# Redesigning a nanobody against a Proteus Hpt domain-containing protein

The target was an Hpt domain-containing protein from Proteus.

Target sequence: RDFKELFINTVPIDVEKLHLEATNKDFHSLAQTAHRLKGVFAMLDLEYLRENCEYLEDDIKNHNELEIKERINQLDKWIRQLL

Starting nanobody, numbered sequentially along its chain: QVQLVESGGGLVQPGGRLRLSCAASGFTSSIRIMQWYRQSPGTERELVAAIVPKYGITDYGDSVKGRFTISRDNAKTTVYLEMNSLKPEDTATYYCSAVINFTKYWGRGTQVTVSS

Co-folded model of the target and the binder:
């Protein structure tokens, strides 16, 4: 797959899953989605975004709901700038 | 304030068709996800279908796959549920929901009755 096509077809979908899962307080699914995004950013060599997914995983593990929402919003902003 | 208004419910025979609409208004942040749920008396609400309006990505509950289709208008503020091959077990109150800024909003519901 083309890296650009992988990004466009995968990353926006997972970001929307983060929004839904955080809204539902589904921390298990939220952690799985954050982990998958971290892997995608690592594969695309997007270190800053990968690192932010790592922080998001920590926030989820600790159930830091405000920090989770803030980080998801920040990821959403950065991803929009890349599209 | 955010409002979700469902319409299009009614009485149909088994094998029939209905199209539900859910119009969203009063929001100041983008709508992340819109969903259809249904509930019959004595049961819990069940997810029927979901759409991410920005990208048009859809998902369905197992019991409605292949029969129901969720879609959105061009303005991405109204979603539709096209229901085909309706069965008596589809009888329920259908509720629209939307996720906006990490808050879930609900409509009042519209009744669908499939009479055998």
């Amino acid at each position: 797959r083309d890296f650009k096509e992988l990004f466009i077809n995968t990353v926006p979908i997972d970001v929307e899953k983060l929004h839904l899962e955080a809204t539902n307080k589904d921390f298990h699914s939220l952690a799985q989605t954050a982990h998958r995004l971290k892997g995608v950013f690592a594969m695309l060599d997007l270190e800053y975004l990968r690192e932010n997914c790592e922080y998001l995983e920590d926030d989820i593990k600790n159930h830091n709901e405000l920090e989770i929402k803030e980080r998801i919003n920040q990821l959403d902003k950065w991803i929009r700038q890349l599209l | 304030q955010v409002q979700l208004v469902e319409s299009g419910g009614g009485l149909v025979q088994p094998g029939g068709r209905l199209r539900l609409s859910c119009a969203a208004s009063g929001f100041t942040s983008s709508i992340r996800i819109m969903q259809w749920y249904r509930q019959s008396p004595g049961t819990e609400r069940e997810l029927v279908a979901a759409i991410v309006p920005k990208y048009g990505i859809t998902d369905y509950g197992d019991s409605v796959k292949g029969r129901f289709t969720i879609s959105r208008d061009n303005a991405k503020t109204t979603v539709y549920l096209e229901m085909n091959s309706l069965k008596p077990e589809d009888t329920a109150t259908y509720y629209c929901s939307a996720v906006i800024n990490f808050t879930k909003y609900w409509g009042r519901g519209t009744q669908v009755t499939v009479s055998s």

All structures here are computer models, and the binding outcomes are predictions drawn from them, not measurements.

## R32K and I33M

The first candidate combined R32K and I33M in the nanobody's CDR1 and was computed to be unfavorable. Neither it nor the starting design had a reliable placement on the target, so contacts could not explain the result. The starting design remained the baseline.

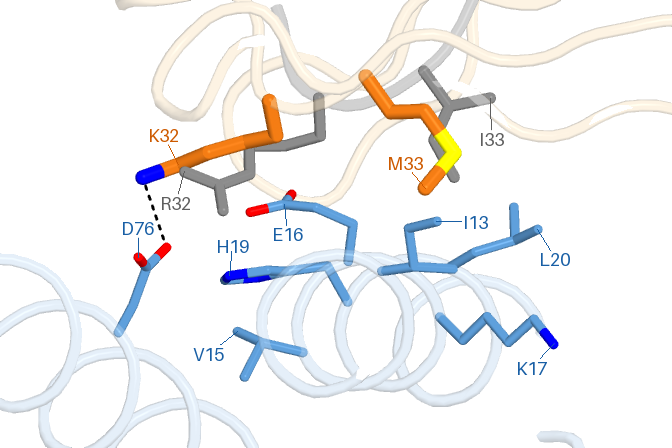
R32K and I33M with target residues including E16, H19, L20 and D76, with old side chains gray, new ones orange and the target's residues blue. Dashes in these pictures mark polar contacts in a single prediction; the text goes by what most predictions agree on, which may be fewer bonds.

## F102T

In CDR3, F102T was computed to be unfavorable. It exchanged an aromatic ring for a small polar side chain, but the binding geometry was too uncertain to show why that mattered. The baseline stood.

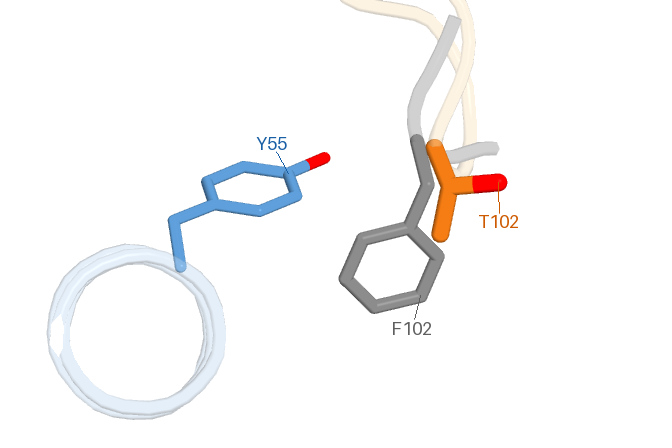
F102T with the target's Y55, the old binder laid onto the new pose.

## F102E

Placing a negative charge at the same position, with F102E, also gave an unfavorable prediction. Again there were no trustworthy contacts to interpret, and F102 stayed.

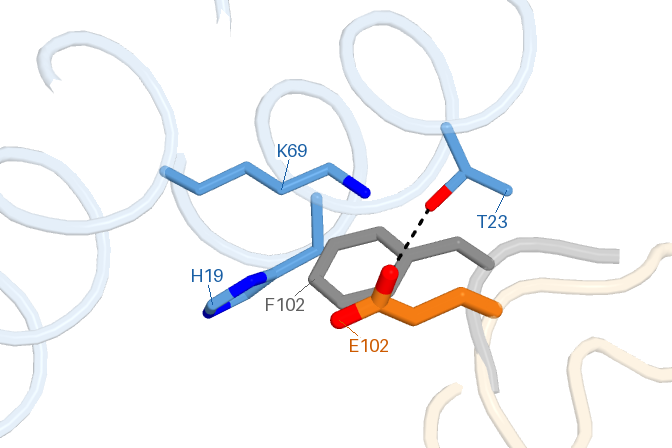
F102E with target H19, T23 and K69, the old binder laid onto the new pose.

## V52F and V99I

Together, V52F in CDR2 and V99I in CDR3 were computed to be favorable. The nanobody now settled into a credible pose, with F52 against the target's E16 and L20, and I99 against its T23. Larger hydrophobic side chains plausibly covered this helix better than the valines had, though their separate contributions were unclear. This candidate became the baseline.

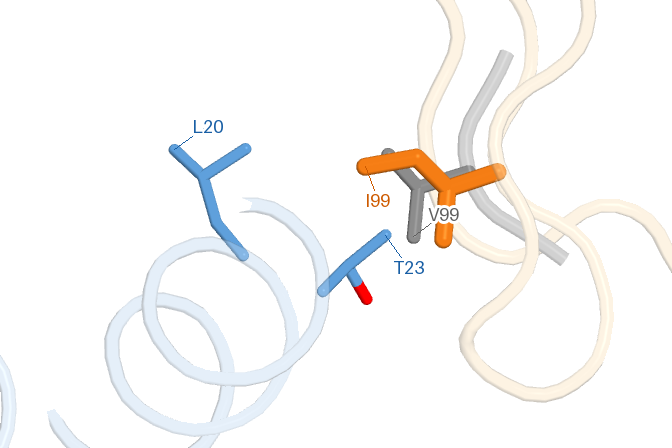
V99I with target L20 and T23.

## K104L

The CDR3 change K104L was computed to be about neutral. Lysine had formed a hydrogen bond with the target's N24, whereas leucine only grazed T23 and N24. That bond therefore seemed dispensable, but with nothing gained, K104 was retained.

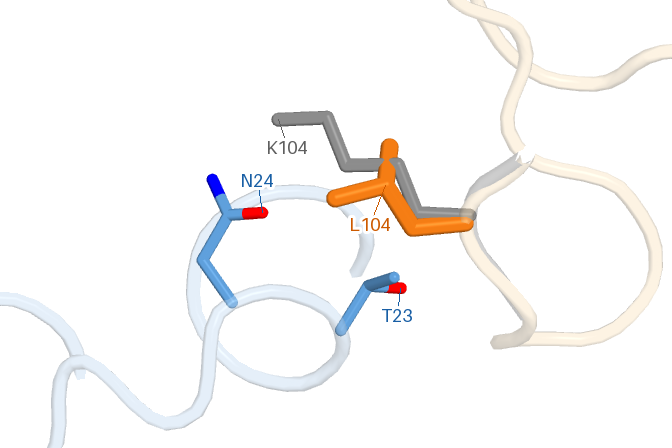
K104L with target T23 and N24.

## I99Y and K104A

Pairing I99Y with K104A was computed to be strongly unfavorable. The baseline had contacted target T23 through I99 and target N24 through K104, while this candidate had no dependable pose. Since leucine had been tolerated at 104, crowding by the bulky tyrosine was a reasonable suspicion, although neither change was tested alone. Both were discarded.

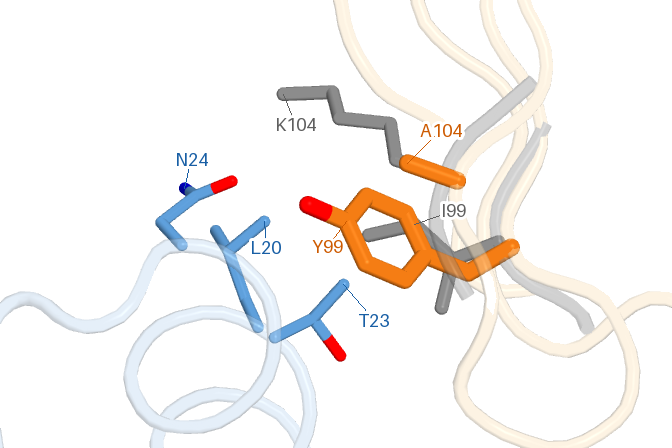
I99Y and K104A with target L20, T23 and N24, the variant laid onto the earlier design's pose.

## I57A and K104R

A strongly unfavorable prediction followed I57A in CDR2 combined with K104R. I57 had rested on the target's I13 and K104 had bonded to its N24, but the candidate could not be placed reliably. Alanine may have been too short to keep the hydrophobic contact, or arginine may have fitted poorly. The baseline was kept.

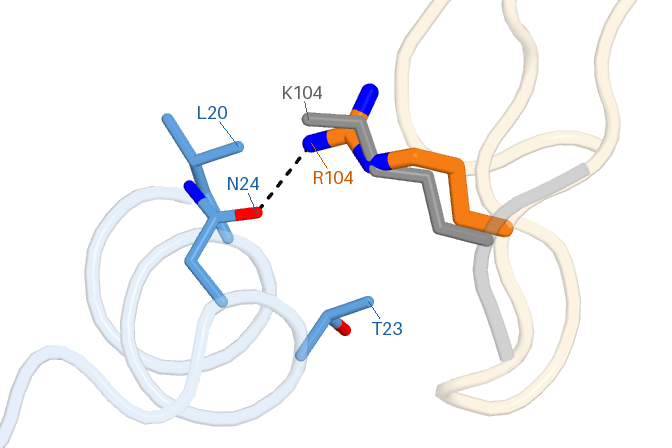
K104R with target L20, T23 and N24.

## K54F

K54F, in CDR2, was computed to be favorable. Lysine had made a salt bridge with the target's D76, but it also sat near the like charge of R80. Phenylalanine gave up both interactions and only brushed target E16 and R80, while the nanobody's neighboring Y55 gained packing against target V15 and R80.

Relief of repulsion and better seating of the loop may have outweighed the lost bridge, a reminder to judge a charge by all its neighbors. F54 entered the baseline.

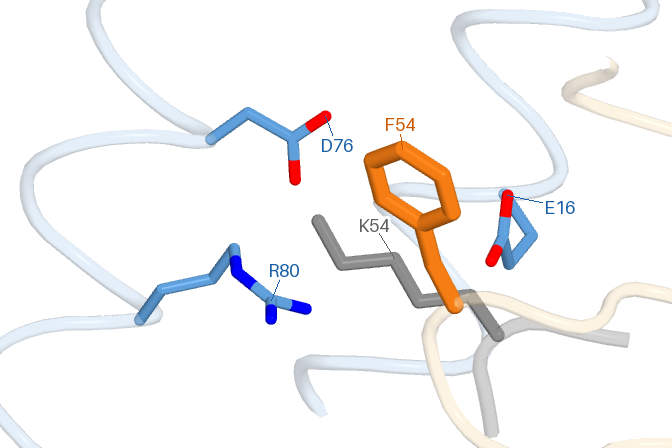
K54F with target E16, D76 and R80.

## I99V

Restoring valine with I99V made little difference to predicted binding. Either side chain lay against the target's T23, although the nanobody's Y55 lost its packing on target R80. This suggested that V52F had supplied most of the earlier paired gain, with the caveat that position 54 had since changed. The baseline kept I99.

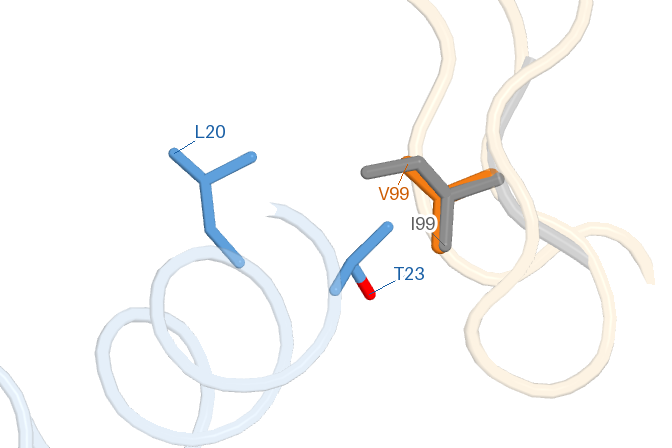
I99V with target L20 and T23.

## R32M

The computed effect of R32M was strongly unfavorable. Arginine had formed salt bridges with the target's E16 and D76, and had both packed against and hydrogen-bonded to H19. With methionine, no convincing pose remained. Its long but uncharged side chain presumably could not replace that polar network, so R32 stayed.

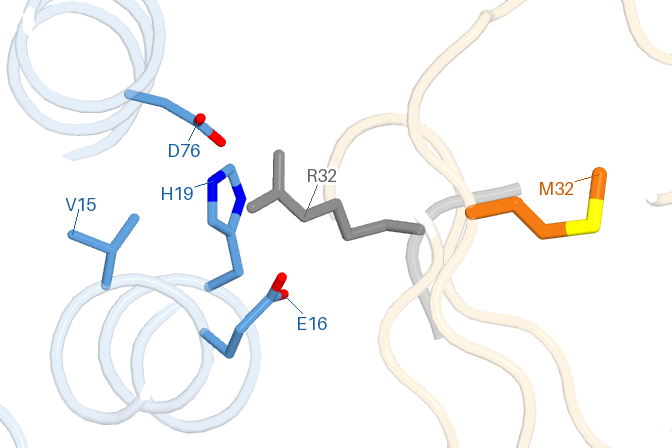
R32M with target V15, E16, H19 and D76.

## F102W

F102W was computed to be strongly favorable. Phenylalanine had touched the target's H19, A22, K69, I72 and N73, and tryptophan kept all of these except N73. Elsewhere, the nanobody's F54 gained packing on target D76, its Y55 on I79, and its I99 on L20.

The broader indole ring may have filled the space between the helices better and helped the other loops settle. This candidate took over as the baseline.

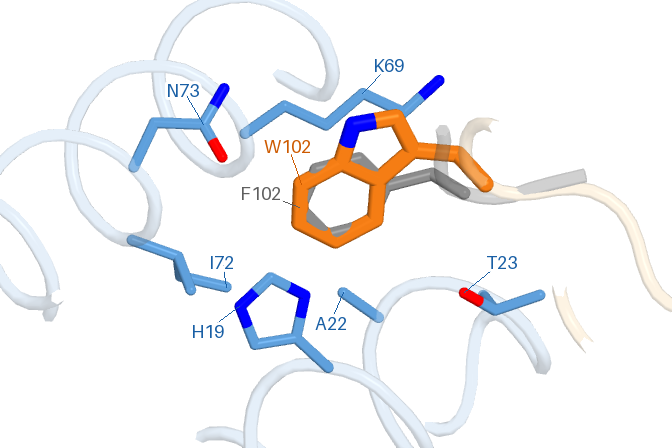
F102W with target H19, A22, T23, K69, I72 and N73.

## I99T and W102F

When I99T was combined with W102F, the computed result was strongly unfavorable. Threonine still met the target's T23 but lost L20, while phenylalanine regained N73 and the nanobody's F52 picked up L20. Undoing the tryptophan change could have accounted for much of the decline, leaving the cost of a polar residue at 99 unresolved. Neither change was adopted.

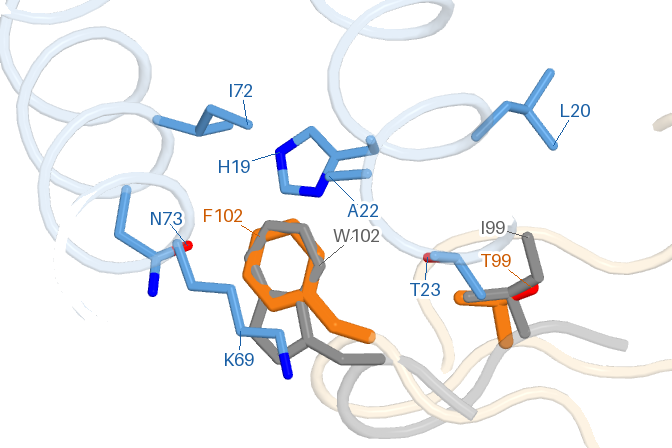
I99T and W102F with target H19, L20, A22, T23, K69, I72 and N73.

## I33N

In CDR1, I33N was computed to be strongly unfavorable. Isoleucine had packed against the target's L20, whereas asparagine made only glancing contact with E16 and L20. A polar amide was probably a poor partner for the leucine's hydrocarbon surface. I33 remained in the baseline.

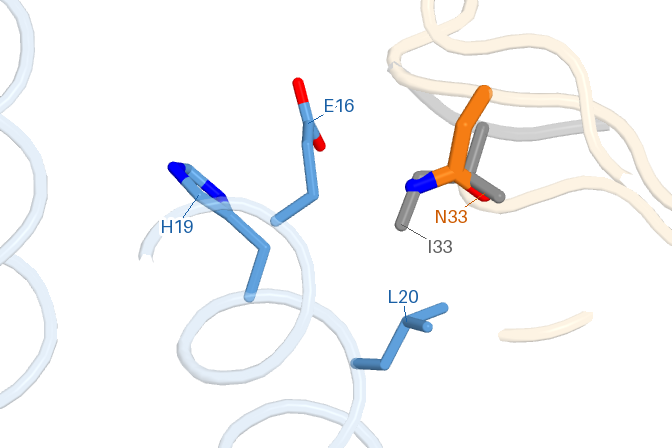
I33N with target E16, H19 and L20.

## R32G

Removing the side chain with R32G gave a strongly unfavorable prediction. Glycine offered nothing to the target's E16, H19 or D76, and the pose became unreliable. Added backbone flexibility may have contributed, but the similar result with methionine pointed to the loss of arginine's charge and hydrogen bonding. The change was dropped.

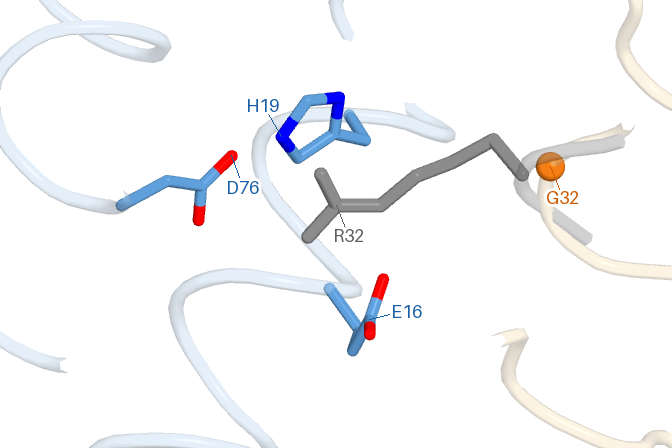
R32G with target E16, H19 and D76, the variant laid onto the earlier design's pose.

## F52L and Y55R

The CDR2 pair F52L and Y55R was computed to be strongly unfavorable. F52 had lain against the target's E16. Y55 had spread across target P12, V15, E16, I79, R80 and L83 and hydrogen-bonded to D76. Without these two rings, the model found no secure pose. Tyrosine's extensive contacts made it the likelier source of the loss, but the pair could not establish that, and the baseline stood.

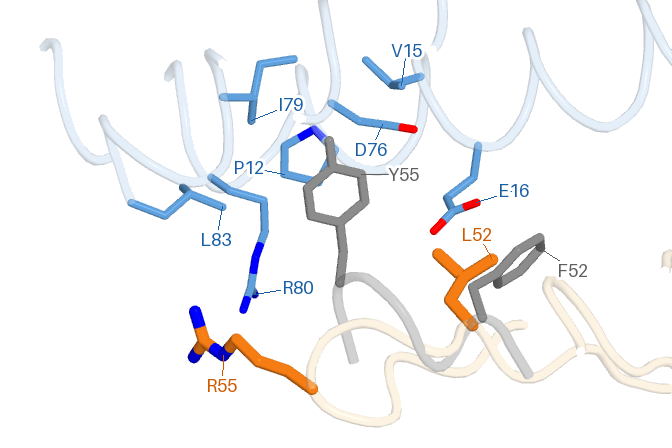
F52L and Y55R with target P12, V15, E16, D76, I79, R80 and L83, the variant laid onto the earlier design's pose.

## T103R

For T103R in CDR3, the computed outcome was essentially unchanged. Threonine and arginine each just skimmed the target's T23, which suggested a peripheral position with room for a larger, charged side chain. The baseline retained T103.

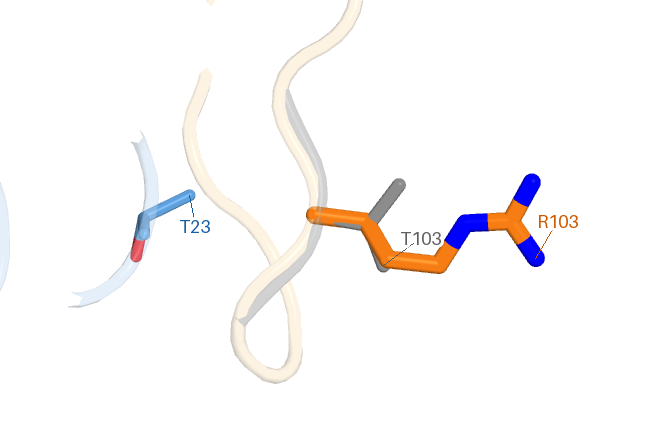
T103R with target T23.

## Y55R

On its own, Y55R was computed to be strongly unfavorable. The pose shifted, and in place of tyrosine's broad packing and hydrogen bond, arginine only grazed the target's I8. The nanobody's F54 lost target D76 and R80, and its I57 lost P12. Its F52 and P53 gained contact with target K17 and E16, respectively, while its R32 came near the like charge of target R80.

A flexible, charged side chain apparently suited this largely hydrophobic patch poorly. Y55R alone could thus have explained the preceding candidate's decline, leaving the effect of F52L unknown. Y55 was kept.

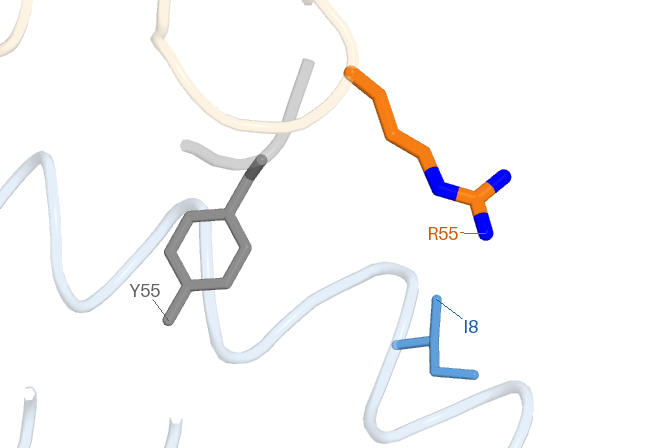
Y55R with target I8, the old binder laid onto the new pose.

## The resulting design

The best design carried V52F, K54F, V99I and F102W. Its predicted binding was far more favorable than that of the starting nanobody, and its interface was modeled with confidence.

Final sequence: QVQLVESGGGLVQPGGRLRLSCAASGFTSSIRIMQWYRQSPGTERELVAAIFPFYGITDYGDSVKGRFTISRDNAKTTVYLEMNSLKPEDTATYYCSAIINWTKYWGRGTQVTVSS

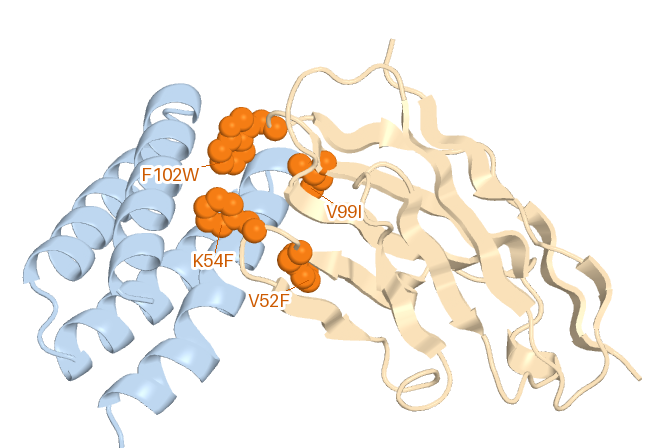
The whole final complex, with the target pale blue, the binder pale orange and side chains that differ from the start as orange spheres.

## What the predictions favor on this target

The predictions favored a charged anchor supported by aromatic and aliphatic packing. The anchor was the nanobody's R32, bridging target E16 and D76 and bonding to H19. Nanobody position 55 favored tyrosine, with its ring on the patch around target P12, V15, I79 and L83 and a hydrogen bond to D76. Position 102 favored tryptophan over phenylalanine against target H19, A22, K69 and I72.

Around these, the models favored a hydrophobic I33 on target L20 and an uncharged F54 beside target D76 and R80. Either isoleucine or valine served at 99 against target T23. The nanobody's F52 on target E16 and its I57 on P12 and I13 completed the interface, though neither was changed alone. Positions 103 and 104 each tolerated a substitution without predicted benefit.

The predictions argued against removing the charge at nanobody position 32, placing a polar amide at 33, returning lysine to 54, putting arginine at 55 or shrinking the ring at 102.